The target was the flagellar protein FliJ from Pirellulaceae, or possibly one domain of it. The site lay along two helical stretches and the short loop joining them, a surface that mixed hydrophobic side chains with charged and polar ones.

Target sequence: MDLRGRERDEAGAEVGKALEAIQRINEQIQEIDSQRESIRTAQAQTLQQASVSVDQMLHQGRYDVQLHADQISLQQTLGQLNQELERRREKLVSAEAEVKRLERLRETQLAEHRSMEAKQEQAEADDLTSARVLMRRRAMAAQSKETRR

The starting design was a 92-residue minibinder: SDDDDDEEARRMKEAIKEEFKELKDLVKSLKSSPGGKTEETKKELMDLVKENGEWFKMLMKKVNKLLGDDDFDDDDDEEFVEKEVKEVMDAI

Co-folded model of the target and the binder:
């Protein structure tokens, strides 16, 4: 029980770590979404200007491409973390089931032990009753031999 | 003048071609990462390249209007960008 309880607790901790990693990735994706909206605004402003610089336009495009690529990379990482979370959840379910199985086994063994104790106590009581009956028969037989008188 | 405008247009196309070369390298890096060969990753990479291509078409159109050269270059400029987009798409 202590070993299986520790294995369950460890599995639970690993699920928690996977959830924390997923939360951190989602926060990074949200930050990138915000940055990309700012760039779209800047791009619209650049296209409305009366004079433009090729370098300025290319810089804006390159930055958005890099943010989009970062988003793709984070989404790939998120997919891997979700698969790992599912594996850790399955391990936790198995560890919980094993703790419960061992608890039921202990309860069954205790019930069997108590039943065996009751049977032993009844057999001892039966043996004592039989001994008393035998001793009474021997006493009565001895009285008959004495012939009263 | 016309000579200055022609040189600016040439410089713009060369800068754009360099950006597509860098985009191609980026696509290859993302494709080689864990999970990079899934169908969803391929779709995301195609969207990245397509969005980038549309941005360059808009930039070229704006620059050509400012240089007073919007009649013939629009079709050639779109063909130029689509050729570069296709080369990066082939890397996906």

Nothing was tested at the bench, and all structures and effects on binding were computed. The binder met the target mainly through its first and second helices. Each mutant carried one replacement in the binder and was compared with the reference, meaning the best design up to that point.

Computationally, the binder carrying p.Arg10Lys bound more favorably than the starting design, and it became the reference. Position 10 lay in the first helix, and neither arginine nor lysine made steady contact with the target from there. The replacement kept the positive charge, and the contacts did not explain the gain.

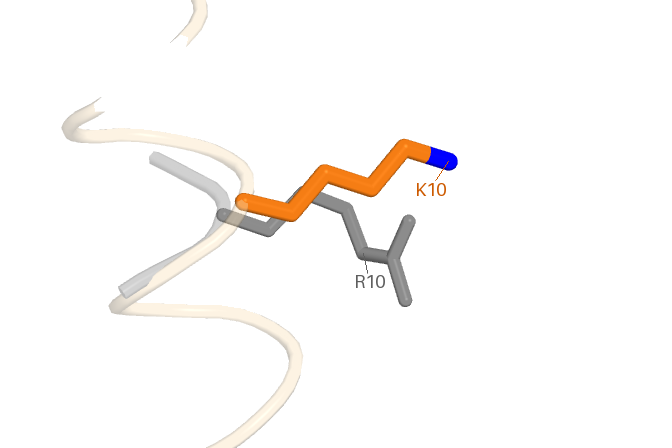
The site of p.Arg10Lys, with no target residue near enough to draw; in the close-ups the old side chain is gray, the new one orange and target residues blue. Each close-up shows one of several predicted models, with close polar atoms joined by dashes; the text counts only contacts that most of the models share.

For p.Lys62Trp, the predicted verdict was a severely impaired binder. Lys62, in the second helix, had hydrogen-bonded to the target backbone at Leu47 and Gln49 while resting against Leu47 and Val52. The mutant could not be placed on the target with confidence. A rigid indole probably could not imitate a flexible chain that offers both a nonpolar stem and a hydrogen-bonding tip.

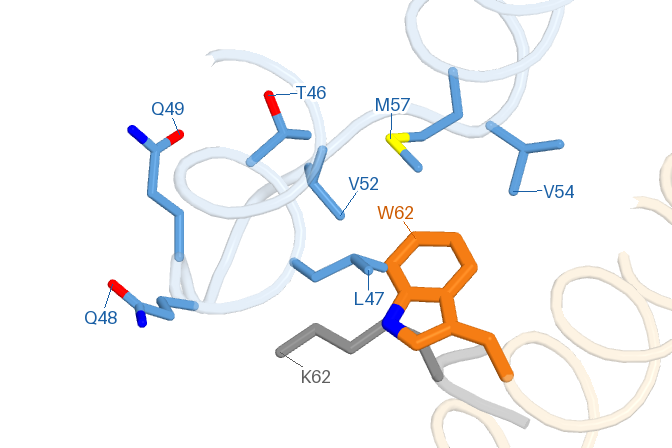
The p.Lys62Trp replacement beside target Thr46, Leu47, Gln48, Gln49, Val52, Val54 and Met57.

The p.Leu45Asn mutant was expected to bind much more weakly than the reference. Leu45, in the second helix, had only grazed target Ile72, yet with asparagine no reliable binding arrangement emerged. So light a contact hardly accounted for the loss, and the leucine may also have supported the binder's own fold.

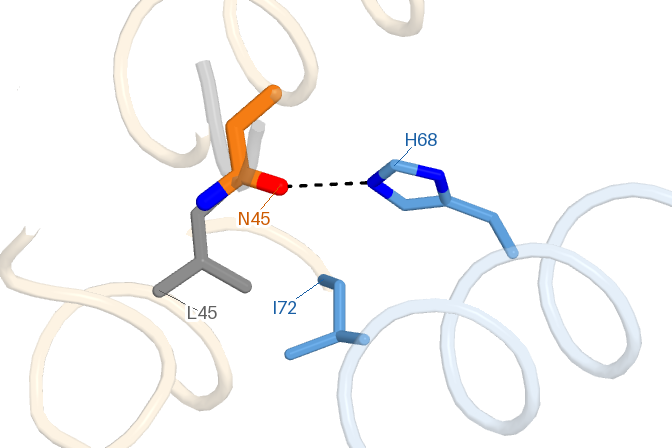
The p.Leu45Asn replacement with target His68 and Ile72.

With p.Leu59Phe, computed binding was far less favorable. Leu59, in the second helix, had lain against target Met57 and Leu58. Phenylalanine kept both and reached Val54, while binder Trp55 gained contact with target Gly61. The added contacts did not explain the decline, although the ring may have fitted this hydrophobic patch less comfortably than leucine.

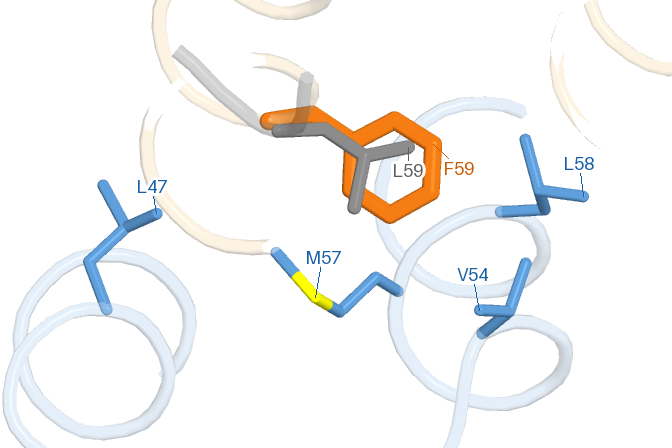
The p.Leu59Phe replacement among target Leu47, Val54, Met57 and Leu58.

The p.Leu48Phe mutant was judged a much poorer binder in the predictions. From the second helix, Leu48 had nestled against target Val65, His68 and Ile72, whereas phenylalanine left the complex without a dependable geometry. Both side chains are hydrophobic, so the likely difficulty was the size and flat shape of the ring.

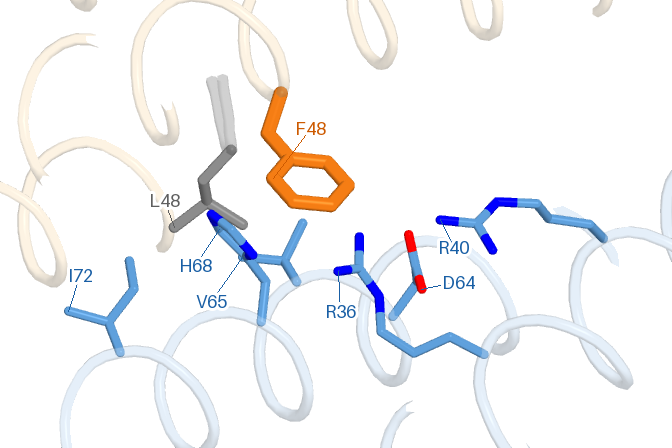
The p.Leu48Phe replacement with target Arg36, Arg40, Asp64, Val65, His68 and Ile72.

One would have expected p.Trp55Asn to weaken binding greatly. Trp55, in the second helix, had covered target Gln43, Leu47 and Met57 and hydrogen-bonded to the Met57 backbone. The mutant's position on the target was uncertain. Asparagine can also donate a hydrogen bond, but it presumably lacked the reach and broad nonpolar face of the indole.

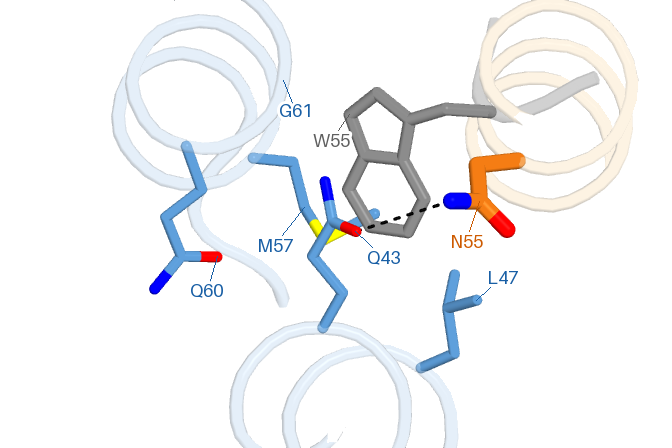
The p.Trp55Asn replacement near target Gln43, Leu47, Met57, Gln60 and Gly61.

In the calculations, p.Leu66Ala compared very unfavorably with the reference. Leu66, late in the second helix, had brushed the target loop at Ala50, Ser51 and Val52, and no convincing complex was found with alanine. Those faint contacts explained little, but the leucine may have shielded the interface edge or steadied the binder itself.

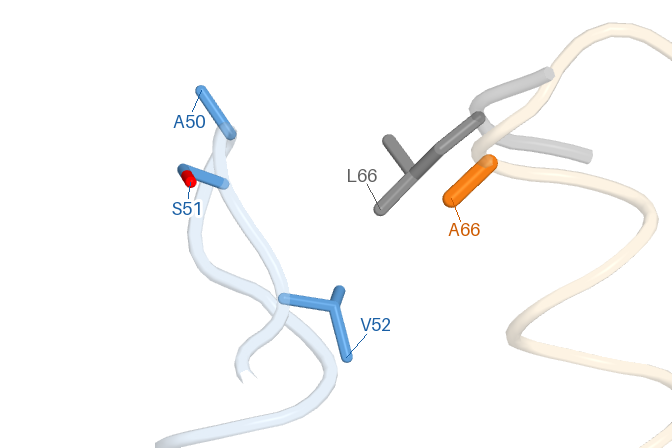
The p.Leu66Ala replacement beside target Ala50, Ser51 and Val52.

For p.Glu44Met, the predicted verdict was an improved binder, and the replacement joined p.Arg10Lys in the reference. Glu44, early in the second helix, had leaned on target Ile72. Methionine kept that contact and extended to Gln75, although binder Glu51 lost its hydrogen bond to target His68. A flexible, uncharged side chain plausibly suited the isoleucine better than a carboxylate, which is costly to shield from water.

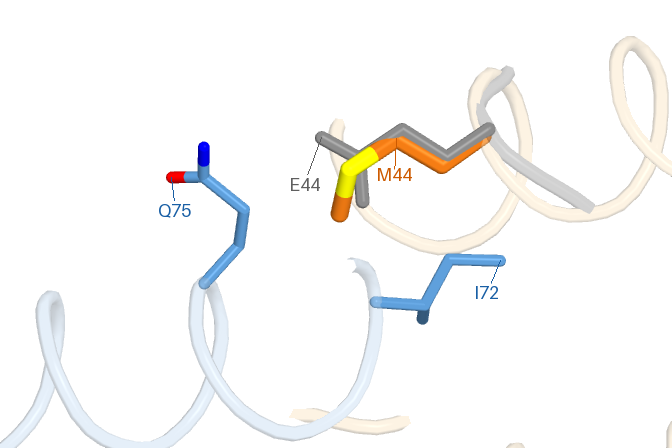
The p.Glu44Met replacement with target Ile72 and Gln75.

The p.Lys62Tyr mutant was expected to hold the target far more weakly. Tyrosine still touched target Leu47 and Val52, but it gave up the lysine's contact with Met57 and its hydrogen bonds to the backbone of Leu47 and Gln49. Elsewhere, binder Glu19 gained packing against target Arg62, while binder Leu30 lost its backbone hydrogen bond to target Gln76 and binder Leu48 left target Val65. Together with the tryptophan result, this suggested that an aromatic ring could not replace the lysine's grip on the target backbone.

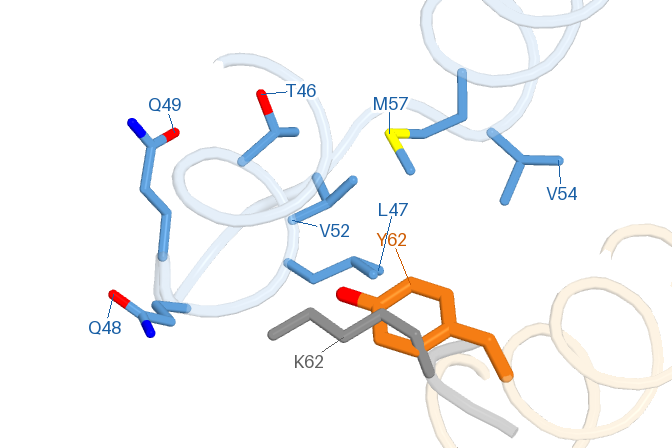
The p.Lys62Tyr replacement beside target Thr46, Leu47, Gln48, Gln49, Val52, Val54 and Met57.

Computationally, the binder carrying p.Glu19Gly bound far less favorably. Glu19, in the first helix, had formed a salt bridge with target Arg62, and the glycine mutant settled into no trustworthy pose. Glycine both removes the charge and tends to destabilize helices, and this mutant could not separate the two effects.

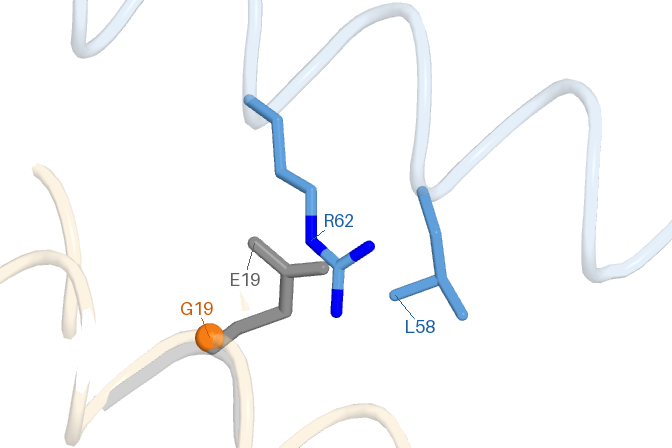
The p.Glu19Gly replacement with target Leu58 and Arg62.

With p.Ser33Pro, the prediction was a greatly impaired binder. Ser33, in the loop after the first helix, had hydrogen-bonded to target Gln76. With proline, the binding mode could not be established. Proline has neither a hydroxyl nor a backbone NH and restricts the chain, so it may have removed the bond, reshaped the loop, or both.

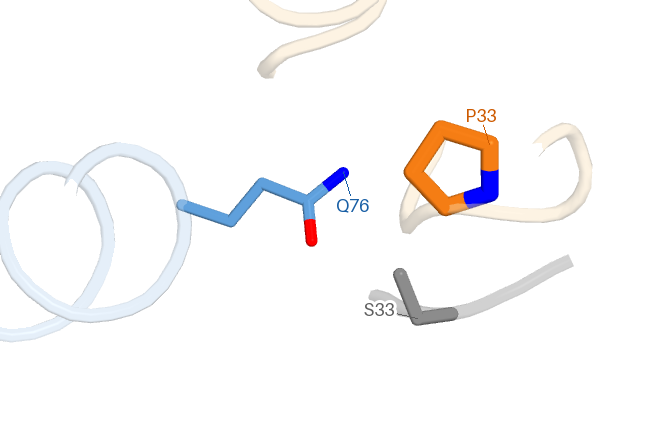
The p.Ser33Pro replacement near target Gln76, with the mutant laid onto the earlier design's pose.

One would have expected p.Asn52His to tighten binding, and it was carried forward in the reference. Asn52, in the middle of the second helix, had touched target Val65. Histidine kept that contact, lay against Asp64 and hydrogen-bonded to His68, while binder Leu48 lost contact with target Val65. The imidazole apparently suited this mixed surface by combining a packing face with polar nitrogens.

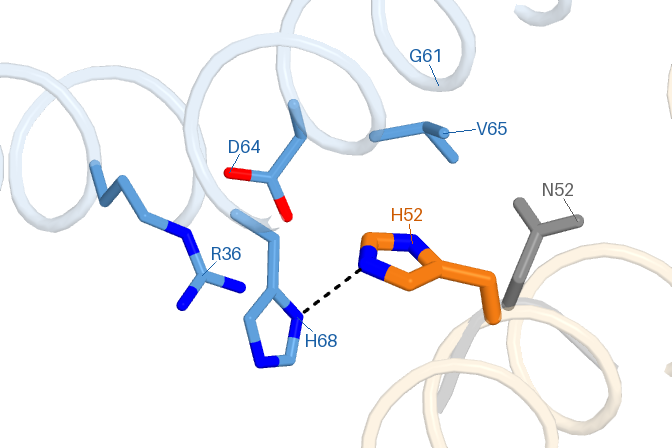
The p.Asn52His replacement with target Arg36, Gly61, Asp64, Val65 and His68.

Modelled binding of the p.Leu45Tyr mutant was less favorable than that of the reference. Like leucine, tyrosine lay against target Ile72, and it added a hydrogen bond to Gln76. Binder Thr41 and Leu48 also gained contact with target Gln76 and Ala69, respectively. However, binder Leu30 lost its packing on target Ile72 and Ser73 and its backbone hydrogen bond to Gln76. The ring seemed to have gained its bond at a neighbor's expense. With the asparagine result, this pointed to a moderately sized hydrophobic residue at position 45.

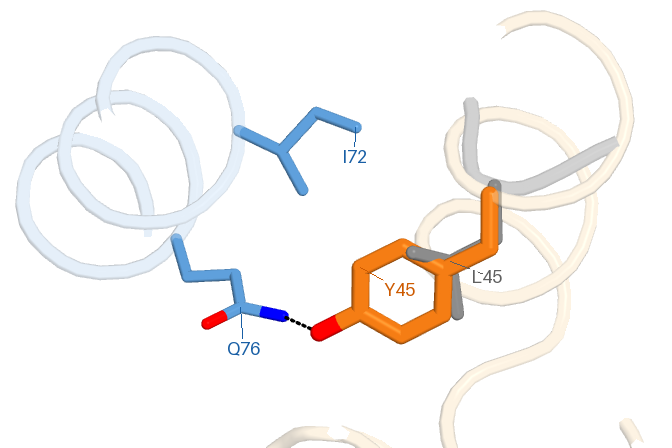
The p.Leu45Tyr replacement with target Ile72 and Gln76.

The predicted verdict on p.Leu48Ala was a much weaker binder. In this reference, Leu48 had rested on target His68 and Ile72, and alanine reached only His68. The methyl group probably left a gap against the isoleucine. Since phenylalanine had also fared badly, the position appeared to need a close match in size and shape.

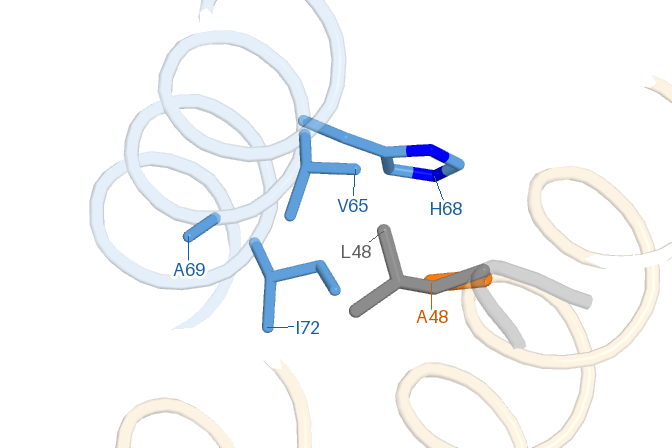
The p.Leu48Ala replacement among target Val65, His68, Ala69 and Ile72.

The p.Met12Asn mutant was expected to bind about as tightly as the reference, and it was not adopted. Both methionine and asparagine touched target Val54 from the first helix. Binder Leu48 gained contact with target Ala69, and binder Leu66 lost contact with target Ser51. Tolerance of a shorter, polar residue suggested that position 12 depended little on hydrophobic burial.

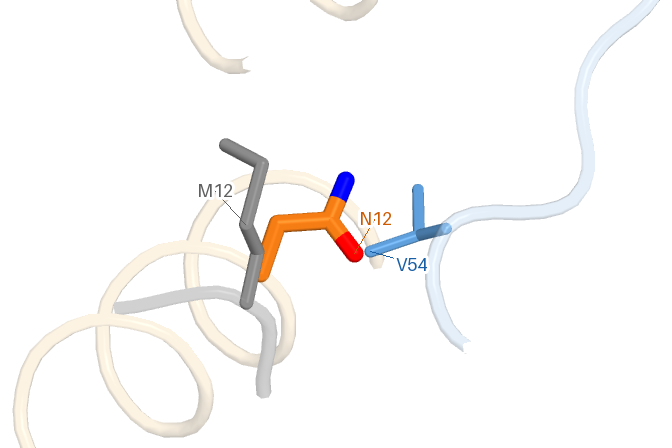
The p.Met12Asn replacement beside target Val54.

The best design overall was p.Arg10Lys/p.Glu44Met/p.Asn52His. It was predicted to bind far better than the starting design, and its interface was modelled with confidence.

Final sequence: SDDDDDEEAKRMKEAIKEEFKELKDLVKSLKSSPGGKTEETKKMLMDLVKEHGEWFKMLMKKVNKLLGDDDFDDDDDEEFVEKEVKEVMDAI

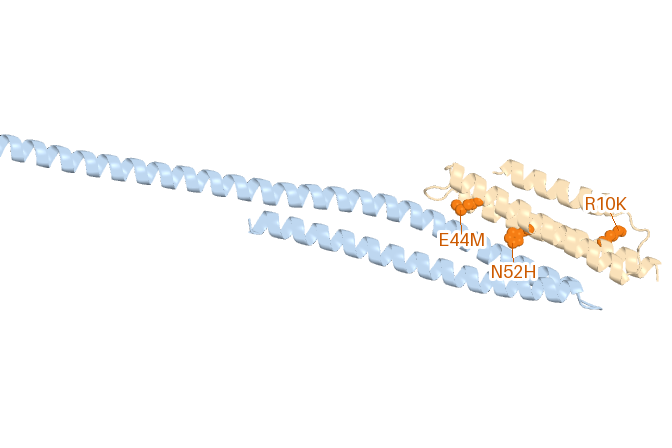
The whole final complex, with the target pale blue, the binder pale orange and the side chains that differ from the start as orange spheres.

The predictions favored a binder whose second helix carried most of the interface with closely fitted side chains. Around target Ile72, they preferred binder methionine at 44 and leucine at 45 and 48. Binder His52 suited the mixed patch of target Asp64, Val65 and His68. Toward the target loop, they favored the broad ring of binder Trp55 over target Leu47 and Met57, leucine at binder positions 59 and 66, and binder Lys62 bonding to the target backbone at Leu47 and Gln49.

Outside that helix, the predictions favored keeping binder Glu19 opposite target Arg62 and binder Ser33 beside target Gln76. Binder Leu30, against target Ala69, Ile72 and Ser73, and binder Glu51, paired with target Arg36 and Arg40, also contributed contacts, although neither was varied. Lysine was preferred at binder position 10 for no evident interface reason, and position 12 tolerated asparagine.

The changes to avoid in the binder were aromatic rings at 45, 48, 59 and 62, the smaller side chains tried at 45, 48, 55 and 66, glycine at 19 and proline at 33. Extra contacts alone did not ensure better predicted binding. The favored interface replacements extended an existing contact with chemistry that matched the neighboring target surface.